Student: The target is a putative RING-finger domain protein from Aspergillus fumigatus, and the site mixes greasy side chains with charged ones. How does a nanobody cover the first kind without stranding the second?

The target sequence is: MFTATPKRRLEHLDEAAPVKSLQQWQASWCSEESPLLSKDDPLTCTICLEEVLTPQPVHCLGCRHVLHCWCLEKWFLRFHNTCPVCHRTICSDETVDIV

The starting nanobody is: EVQLVESGGGLVQPGGSLRLSCAASGRTDDLYFMAWFRQAPGQEREFVAGIYEIGGFTLYADSVRGRFTNSRDNSKNTLYLQMNSLRAEDTAVYYCAAAEFGGFDNPDRPESYDYWGQGTLVTVSS

The two are predicted to dock like this:
């Protein structure tokens, strides 16, 4: 059922991939023993082609691709449900609103 | 359409505190992001702090991080900026701004925002 307002769609995105600063999210990678590539390498948002700075908000995607919060949200509001980089589904079918 | 009205500005000594309020009225359910900007004489408007309606994530300019706290009371459609440890360089006209869903871009850009208040003057001086 297509009942999603922009607000409702973004609520689903936030449930699937919560927002944190890039700094906060990268810190959780270290504590989870993730293979860090390099903390010196700039991370570039593939949507706008500009660097994602450490205090800036990002959605914590399961695939760990980094995009500006506002860039990913514009992408998502265009009725996409996938990471723009790897095309993995962001909001699973298991989160379908029954109500 | 949304209307934003700031209040709480005034004269304060260095090290002091002020709390700014921004009351939003009108069609506020479409708001996505609310922020404070400031403009000192002869300068461009500068992002200070912002908050997402969904999730409540707050972000701050480096110059105010740790001193200013942004918060929102959704029941009153009011955005607050608690300013502590004020310094002379915080002197500026402070503006409330709001953006709707879909048009928002970089929060640092004034062009990302659809609605602006009239501003409230904060002066930090001995």
């Amino acid at each position: 059922m297509f009942t999603a307002t922009p607000k409702r769609r973004l609520e689903h995105l936030d449930e699937a991939a919560p927002v944190k600063s890039l700094q906060q999210w990268q810190a959780s990678w270290c504590s989870e023993e993730s293979p860090l590539l390099s903390k010196d390498d700039p991370l570039t948002c593939t949507i706008c082609l500009e660097e994602v700075l450490t205090p800036q908000p990002v959605h914590c995607l399961g695939c760990r691709h980094v995009l500006h919060c506002w860039c990913l949200e514009k992408w998502f509001l265009r009725f996409h449900n996938t990471c723009p980089v790897c095309h993995r589904t962001i909001c699973s079918d298991e989160t379908v609103d029954i109500v | 359409e949304v209307q934003l009205v700031e209040s709480g500005g005034g004269l304060v000594q260095p090290g002091g505190s002020l709390r700014l309020s921004c009351a939003a009225s009108g069609r506020t359910d479409d708001l996505y992001f609310m922020a404070w900007f400031r403009q000192a004489p002869g300068q461009e408007r500068e992002f200070v702090a912002g908050i997402y309606e969904i999730g409540g994530f707050t972000l701050y300019a480096d110059s105010v991080r740790g001193r200013f706290t942004n918060s929102r009371d959704n029941s009153k459609n009011t955005l607050y900026l608690q300013m502590n440890s004020l310094r002379a360089e915080d002197t500026a006209v402070y503006y409330c701004a709001a953006a709707e869903f879909g048009g928002f871009d970089n929060p640092d850009r004034p062009e990302s925002y659809d609605y602006w208040g009239q501003g409230t003057l904060v002066t930090v001086s001995s």

Tutor: Every structure and binding outcome here is computed, not measured. Numbering runs sequentially along each chain, with no antibody scheme.

The target offers a helical stretch with P6, K7, L10, E11 and D14, strand residues V19, K20, S21 and P57, and another helical stretch with C69, W70, E73, K74 and L77. At the start, the binder's Y32 in CDR1 touches both helical stretches, CDR2 meets the first and the strands, and CDR3 reaches around L10 and W70. We compare each design with the parent, the best so far.

Student: I need a binder at least as good as the parent. Is L31I, in CDR1, predicted to clear that bar?

Tutor: Yes, it roughly matches it. Neither leucine nor isoleucine holds a steady contact with the target, so moving the side chain's branch point seems to matter little. The parent stays.

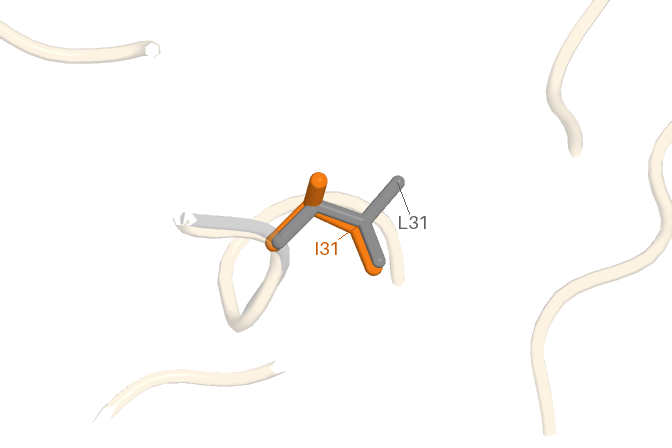
L31I has no target residue close enough to draw; in these close-ups the old side chain is gray, the new one orange and the target's residues blue. Each close-up shows one of several predicted models, with close polar atoms joined by dashes; the discussion ignores those that don't recur across predictions.

Student: Does F33S/E53V, spanning CDR1 and CDR2, improve or worsen predicted binding?

Tutor: It improves it, and this design becomes the parent. Neither position has a steady target contact before or after. Elsewhere, the binder's F104 gains packing against the target's E73, K74 and L77, while the binder's L59 leaves P57. Removing a bulky ring and a charge may let the loops settle differently, but we can't credit either replacement alone.

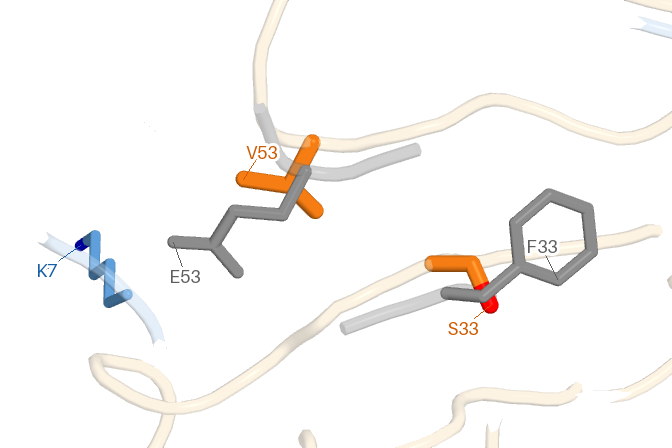
F33S and E53V are shown with the target's K7.

Student: Is binding expected to suffer with F57Q, in CDR2?

Tutor: Yes, it declines. The phenylalanine lies across the target's V19, K20, S21 and P57, whereas glutamine keeps only V19. The binder's L59 returns to P57, but F104 loses E73. A flexible, polar side chain probably covers this surface less well than a flat ring, so F57 stays.

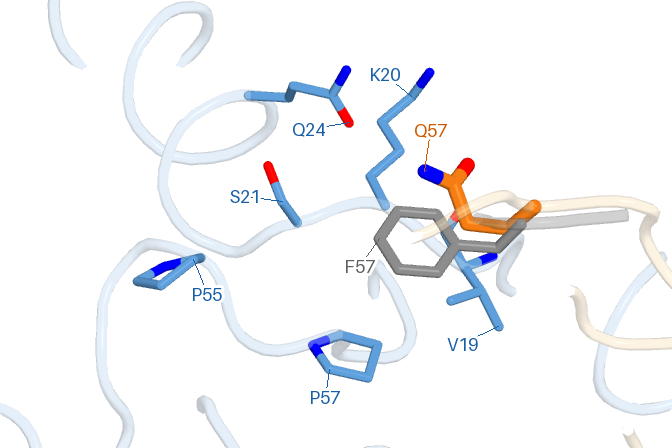
F57Q is shown with the target's V19, K20, S21, Q24, P55 and P57.

Student: Can D29G, in CDR1, be regarded as beneficial in the predictions?

Tutor: No, it is inconsequential. Aspartate only grazes the target's K7, as does glycine. Opposite charges nearby can look promising, but these form no steady salt bridge to lose. The parent is unchanged.

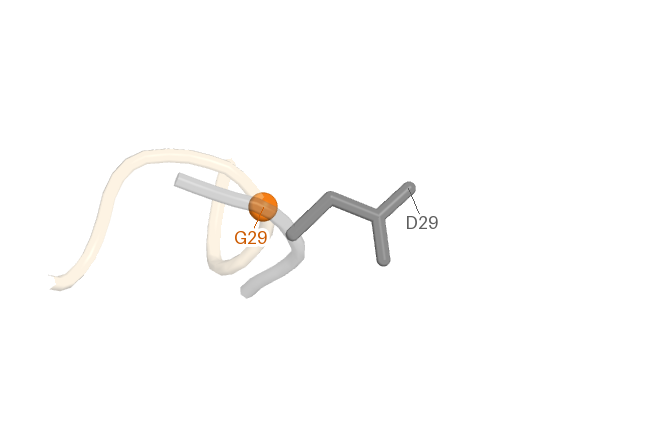
D29G is shown with no target residue near enough to draw.

Student: Y32K, in CDR1: keep or toss, going by predicted binding?

Tutor: Toss; it is far worse. The tyrosine packs against the target's L10 and E73 and hydrogen-bonds to E73. Lysine might seem a natural partner for that glutamate, yet the variant has no reliable pose, so I can't describe its contacts. Presumably a positive charge is no substitute for a rigid ring with a polar tip.

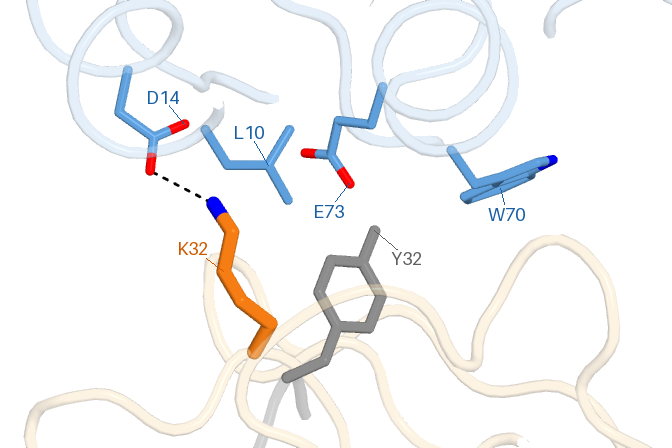
Y32K is shown with the target's L10, D14, W70 and E73.

Student: Is Y32F/P107K, in CDR1 and CDR3, expected to be at least as good as the parent?

Tutor: No, it falls far short, and its placement on the target is uncertain. Phenylalanine lacks the hydroxyl that can bond to the target's E73, while lysine replaces a proline that rests against the target's W70. Either or both could be responsible, and we keep neither.

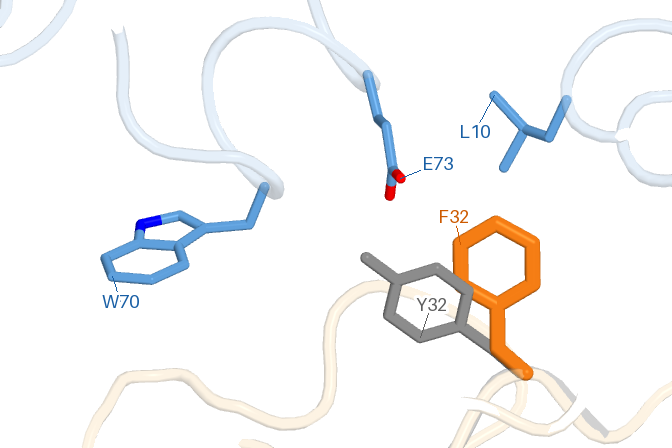
Y32F is shown with the target's L10, W70 and E73, with the variant laid onto the earlier design's pose.

Student: What about Y52L, in CDR2: better or worse predicted binding?

Tutor: Better, and it becomes the parent. The tyrosine packs against the target's P57 and C69, while leucine only brushes V19 and C69. Over in CDR3, however, the binder's D105 gains a hydrogen bond to W70 and a salt bridge with K74. The smaller side chain may let the nanobody seat itself more favorably, even as local contact shrinks.

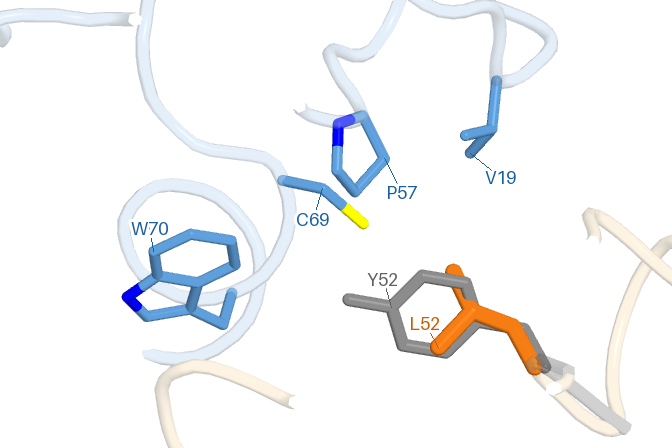
Y52L is shown with the target's V19, P57, C69 and W70.

Student: Do the predictions show a loss of binding with Y32L?

Tutor: Yes, binding declines, so the tyrosine stays. Leucine still packs against the target's L10 but gives up both the packing and the hydrogen bond with E73. The binder's F101 also loses K7 and L10, and F104 loses L77. Hydrophobic contact alone seems insufficient here, and the tyrosine may help position CDR3.

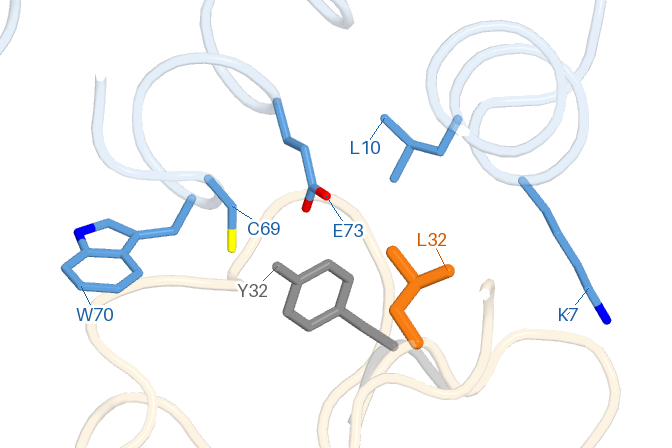
Y32L is shown with the target's K7, L10, C69, W70 and E73.

Student: Now that the parent carries L52, is F57Q expected to be beneficial?

Tutor: No, it is detrimental. Glutamine reaches the target's V19 and P57 but loses K20 and S21. The binder picks up contacts from L52 to C69, R65 to P55 and the D105 backbone to W70, yet I54 loses D14, and F104 loses E73 and K74. The same outcome in two parents strengthens the case for keeping the ring.

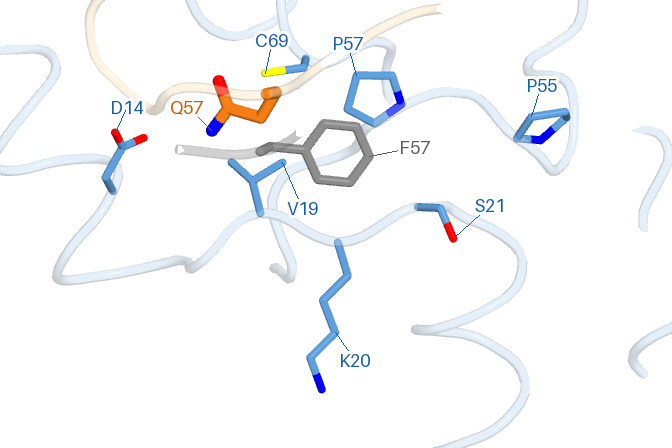
F57Q is shown with the target's D14, V19, K20, S21, P55, P57 and C69.

Student: Keep or toss F101Y, in CDR3?

Tutor: Keep; predicted binding improves, and this is the new parent. Both rings pack against the target's P6, K7 and L10, so the contacts don't explain the gain. A hydroxyl might suit a partly exposed spot beside a lysine, but no new hydrogen bond appears.

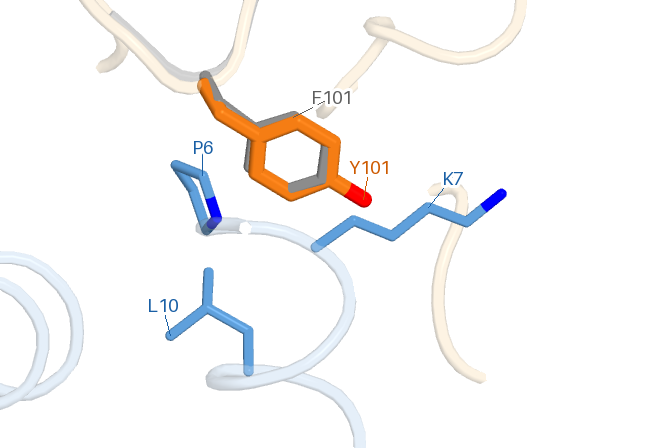
F101Y is shown with the target's P6, K7 and L10.

Student: Does G55D/R109K, in CDR2 and CDR3, at least match the parent in the predictions?

Tutor: No, it falls far below it, with no dependable pose, so we drop it. The binder's G55 lightly touches the target's D14, and aspartate there could bring like charges together or strain the loop. The binder's R109 forms a salt bridge with the target's E50 in the starting design but has no steady contact in this parent. That makes G55D a plausible suspect, though nothing isolates it.

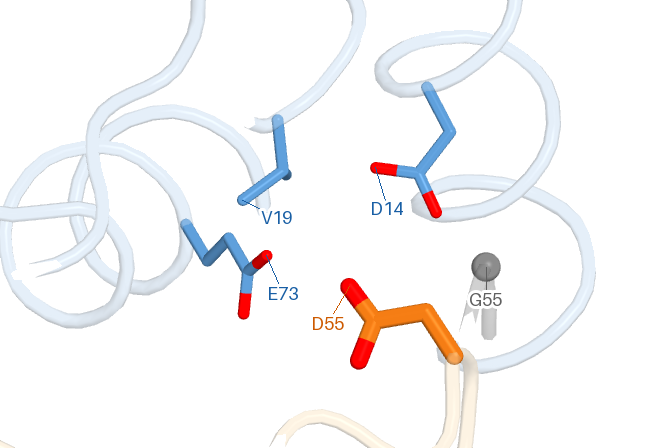
G55D is shown with the target's D14, V19 and E73.

Student: Does P107G, in CDR3, help or hurt modelled binding?

Tutor: It hurts greatly, so the proline stays. Proline packs against the target's W70, glycine makes no steady contact, and the binder's F104 also loses E73. Proline both offers a nonpolar ring to the tryptophan and restricts the backbone, so glycine probably costs packing and loop shape together.

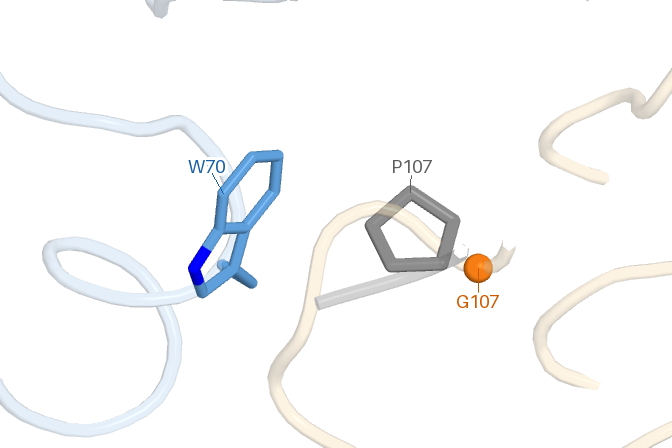
P107G is shown with the target's W70.

Student: Is any predicted binding lost with G102S, also in CDR3?

Tutor: No, it is essentially preserved. Neither residue makes steady contact with the target, and the loop apparently has room for a small side chain here. Without a gain, the parent stands.

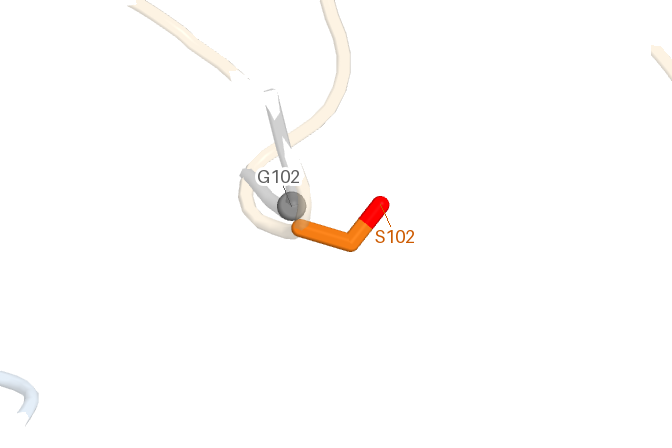
G102S is shown with no target residue within drawing range.

Student: Would the predictions count Y101W/R109N, both in CDR3, as beneficial?

Tutor: No, it is strongly detrimental, and we discard it. Tryptophan keeps the target's L10 but loses P6 and K7, while position 109 has no steady contact either way. The binder's Y32 loses L10, and F104 trades its packing on E73 and K74 for a backbone hydrogen bond to K74. The larger ring may fit badly, but R109N could contribute too.

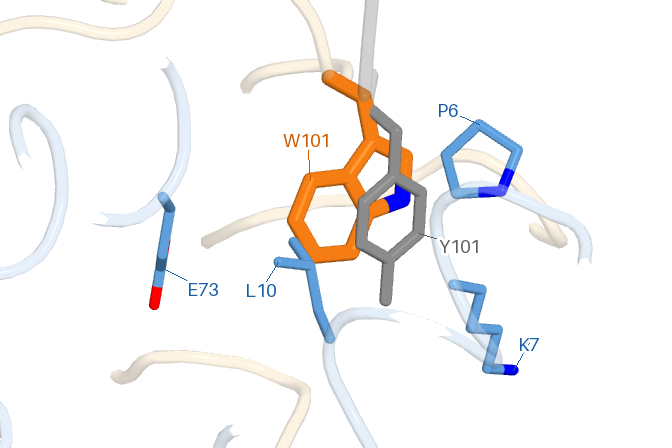
Y101W is shown with the target's P6, K7, L10 and E73.

Student: A99V, near the start of CDR3: keep or toss?

Tutor: Either, since predicted binding is about the same. Neither alanine nor valine steadily touches the target, and the extra bulk seems tolerated. We carry on with alanine.

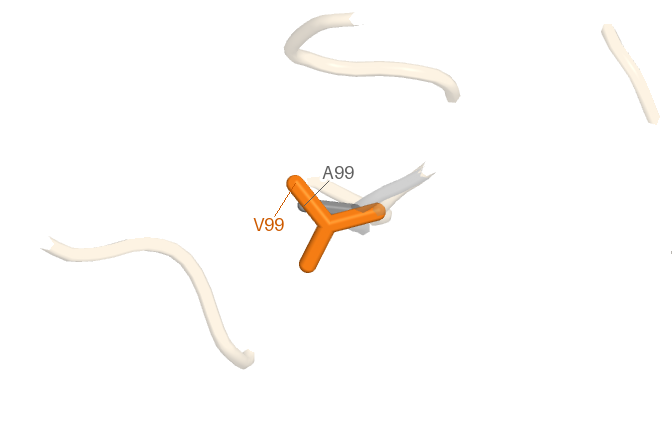
A99V is shown with no target residue close enough to include.

Student: Is D105G, in CDR3, expected to measure up to the parent?

Tutor: Yes, it about matches it, though the parent stays. The salt bridge with the target's K74 disappears, and glycine only skims W70 and K74. Meanwhile the binder's F104 gains a backbone hydrogen bond to K74, which may compensate. Exposed salt bridges also often contribute little, because water serves the separate charges well.

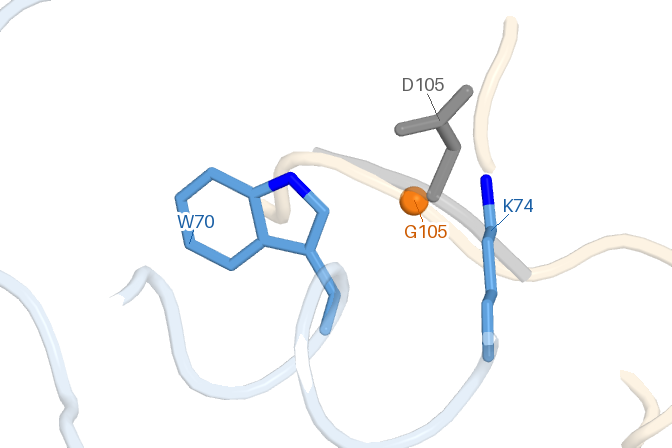
D105G is shown with the target's W70 and K74.

Student: Does D105N/R109S raise or lower predicted binding?

Tutor: It lowers it, so we keep neither. Asparagine loses the K74 salt bridge and only grazes the target's W70. Serine, like arginine, makes no steady contact, and the binder's F104 gains L10. Since glycine gives up the same bridge without penalty, that loss alone is a weak explanation. Asparagine may lack glycine's freedom to adjust, or R109 may matter indirectly.

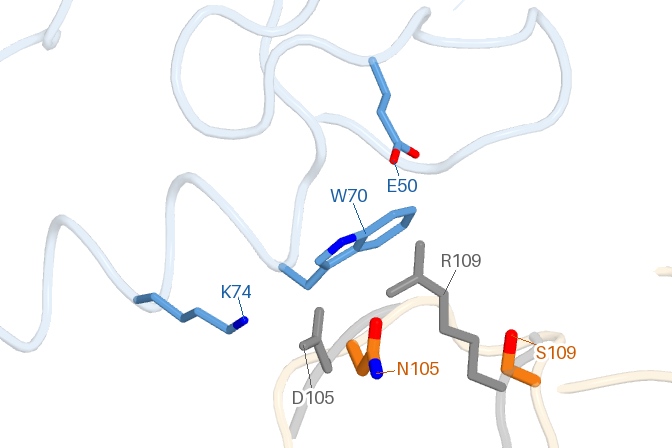
D105N and R109S are shown with the target's E50, W70 and K74.

Student: Does I54V, in CDR2, cost any predicted binding?

Tutor: No, it holds about level. Valine packs against the target's L10, E11 and D14 just as isoleucine does, so the extra carbon appears dispensable. The parent keeps isoleucine.

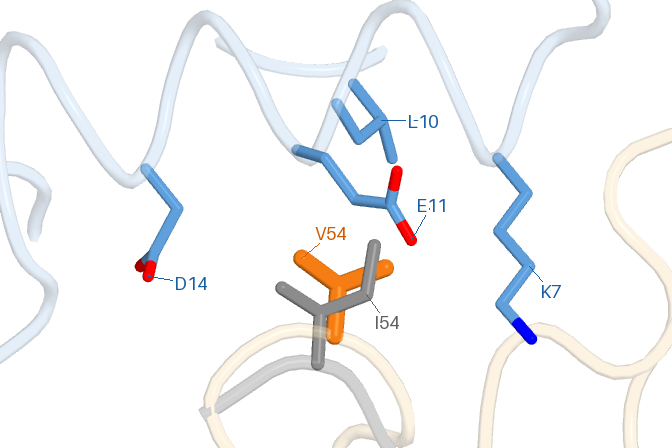
I54V is shown with the target's K7, L10, E11 and D14.

Student: Is Y32N predicted to benefit engagement of the target?

Tutor: No, it is detrimental, and the parent stands. Asparagine keeps a hydrogen bond to the target's E73 but loses the packing against L10 and E73. The binder's L52 gains V19, while F104 loses K74 and L77. Leucine retains some packing and asparagine retains the bond, yet both fall short, which suggests this position needs the two together.

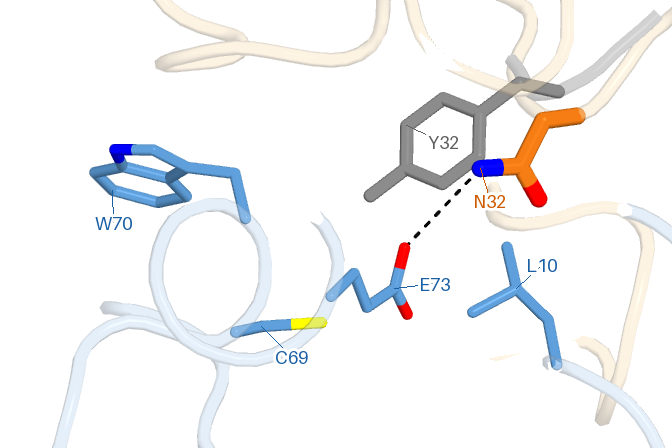
Y32N is shown with the target's L10, C69, W70 and E73.

Student: Which design comes out best overall?

Tutor: The one carrying F33S/Y52L/E53V/F101Y. Its predicted binding is far better than the starting nanobody's, and its interface is modelled with confidence.

Its sequence is: EVQLVESGGGLVQPGGSLRLSCAASGRTDDLYSMAWFRQAPGQEREFVAGILVIGGFTLYADSVRGRFTNSRDNSKNTLYLQMNSLRAEDTAVYYCAAAEYGGFDNPDRPESYDYWGQGTLVTVSS

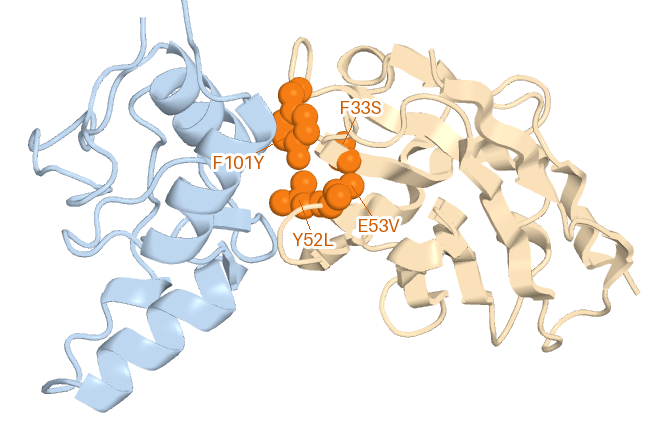
The whole final complex is shown with the target pale blue, the binder pale orange and the side chains that differ from the start as orange spheres.

Student: So what does this target want from a binder?

Tutor: The predictions favor rings laid against its nonpolar surfaces, with polar groups where they can meet its charges. At binder position 32, that means tyrosine, covering the target's L10 and bonding to E73. Position 57 favors phenylalanine across V19, K20, S21 and P57, and position 101 favors tyrosine over phenylalanine against P6, K7 and L10. Position 107 favors proline against W70.

The binder's F104 spans W70, E73, K74 and L77, and N106 also touches W70, though neither is tested by replacement. Position 54 accepts isoleucine or valine, and the salt bridge from position 105 looks optional. Beside these contacts, the predictions favor leucine over tyrosine at 52, and S33 with V53 as a pair.

They disfavor lysine, leucine or asparagine at 32, glutamine at 57 and glycine at 107. Phenylalanine at 32, aspartate at 55, tryptophan at 101, asparagine at 105, lysine at 107 and replacements of R109 all call for caution, but each appears only in a pair, so its own effect remains unknown.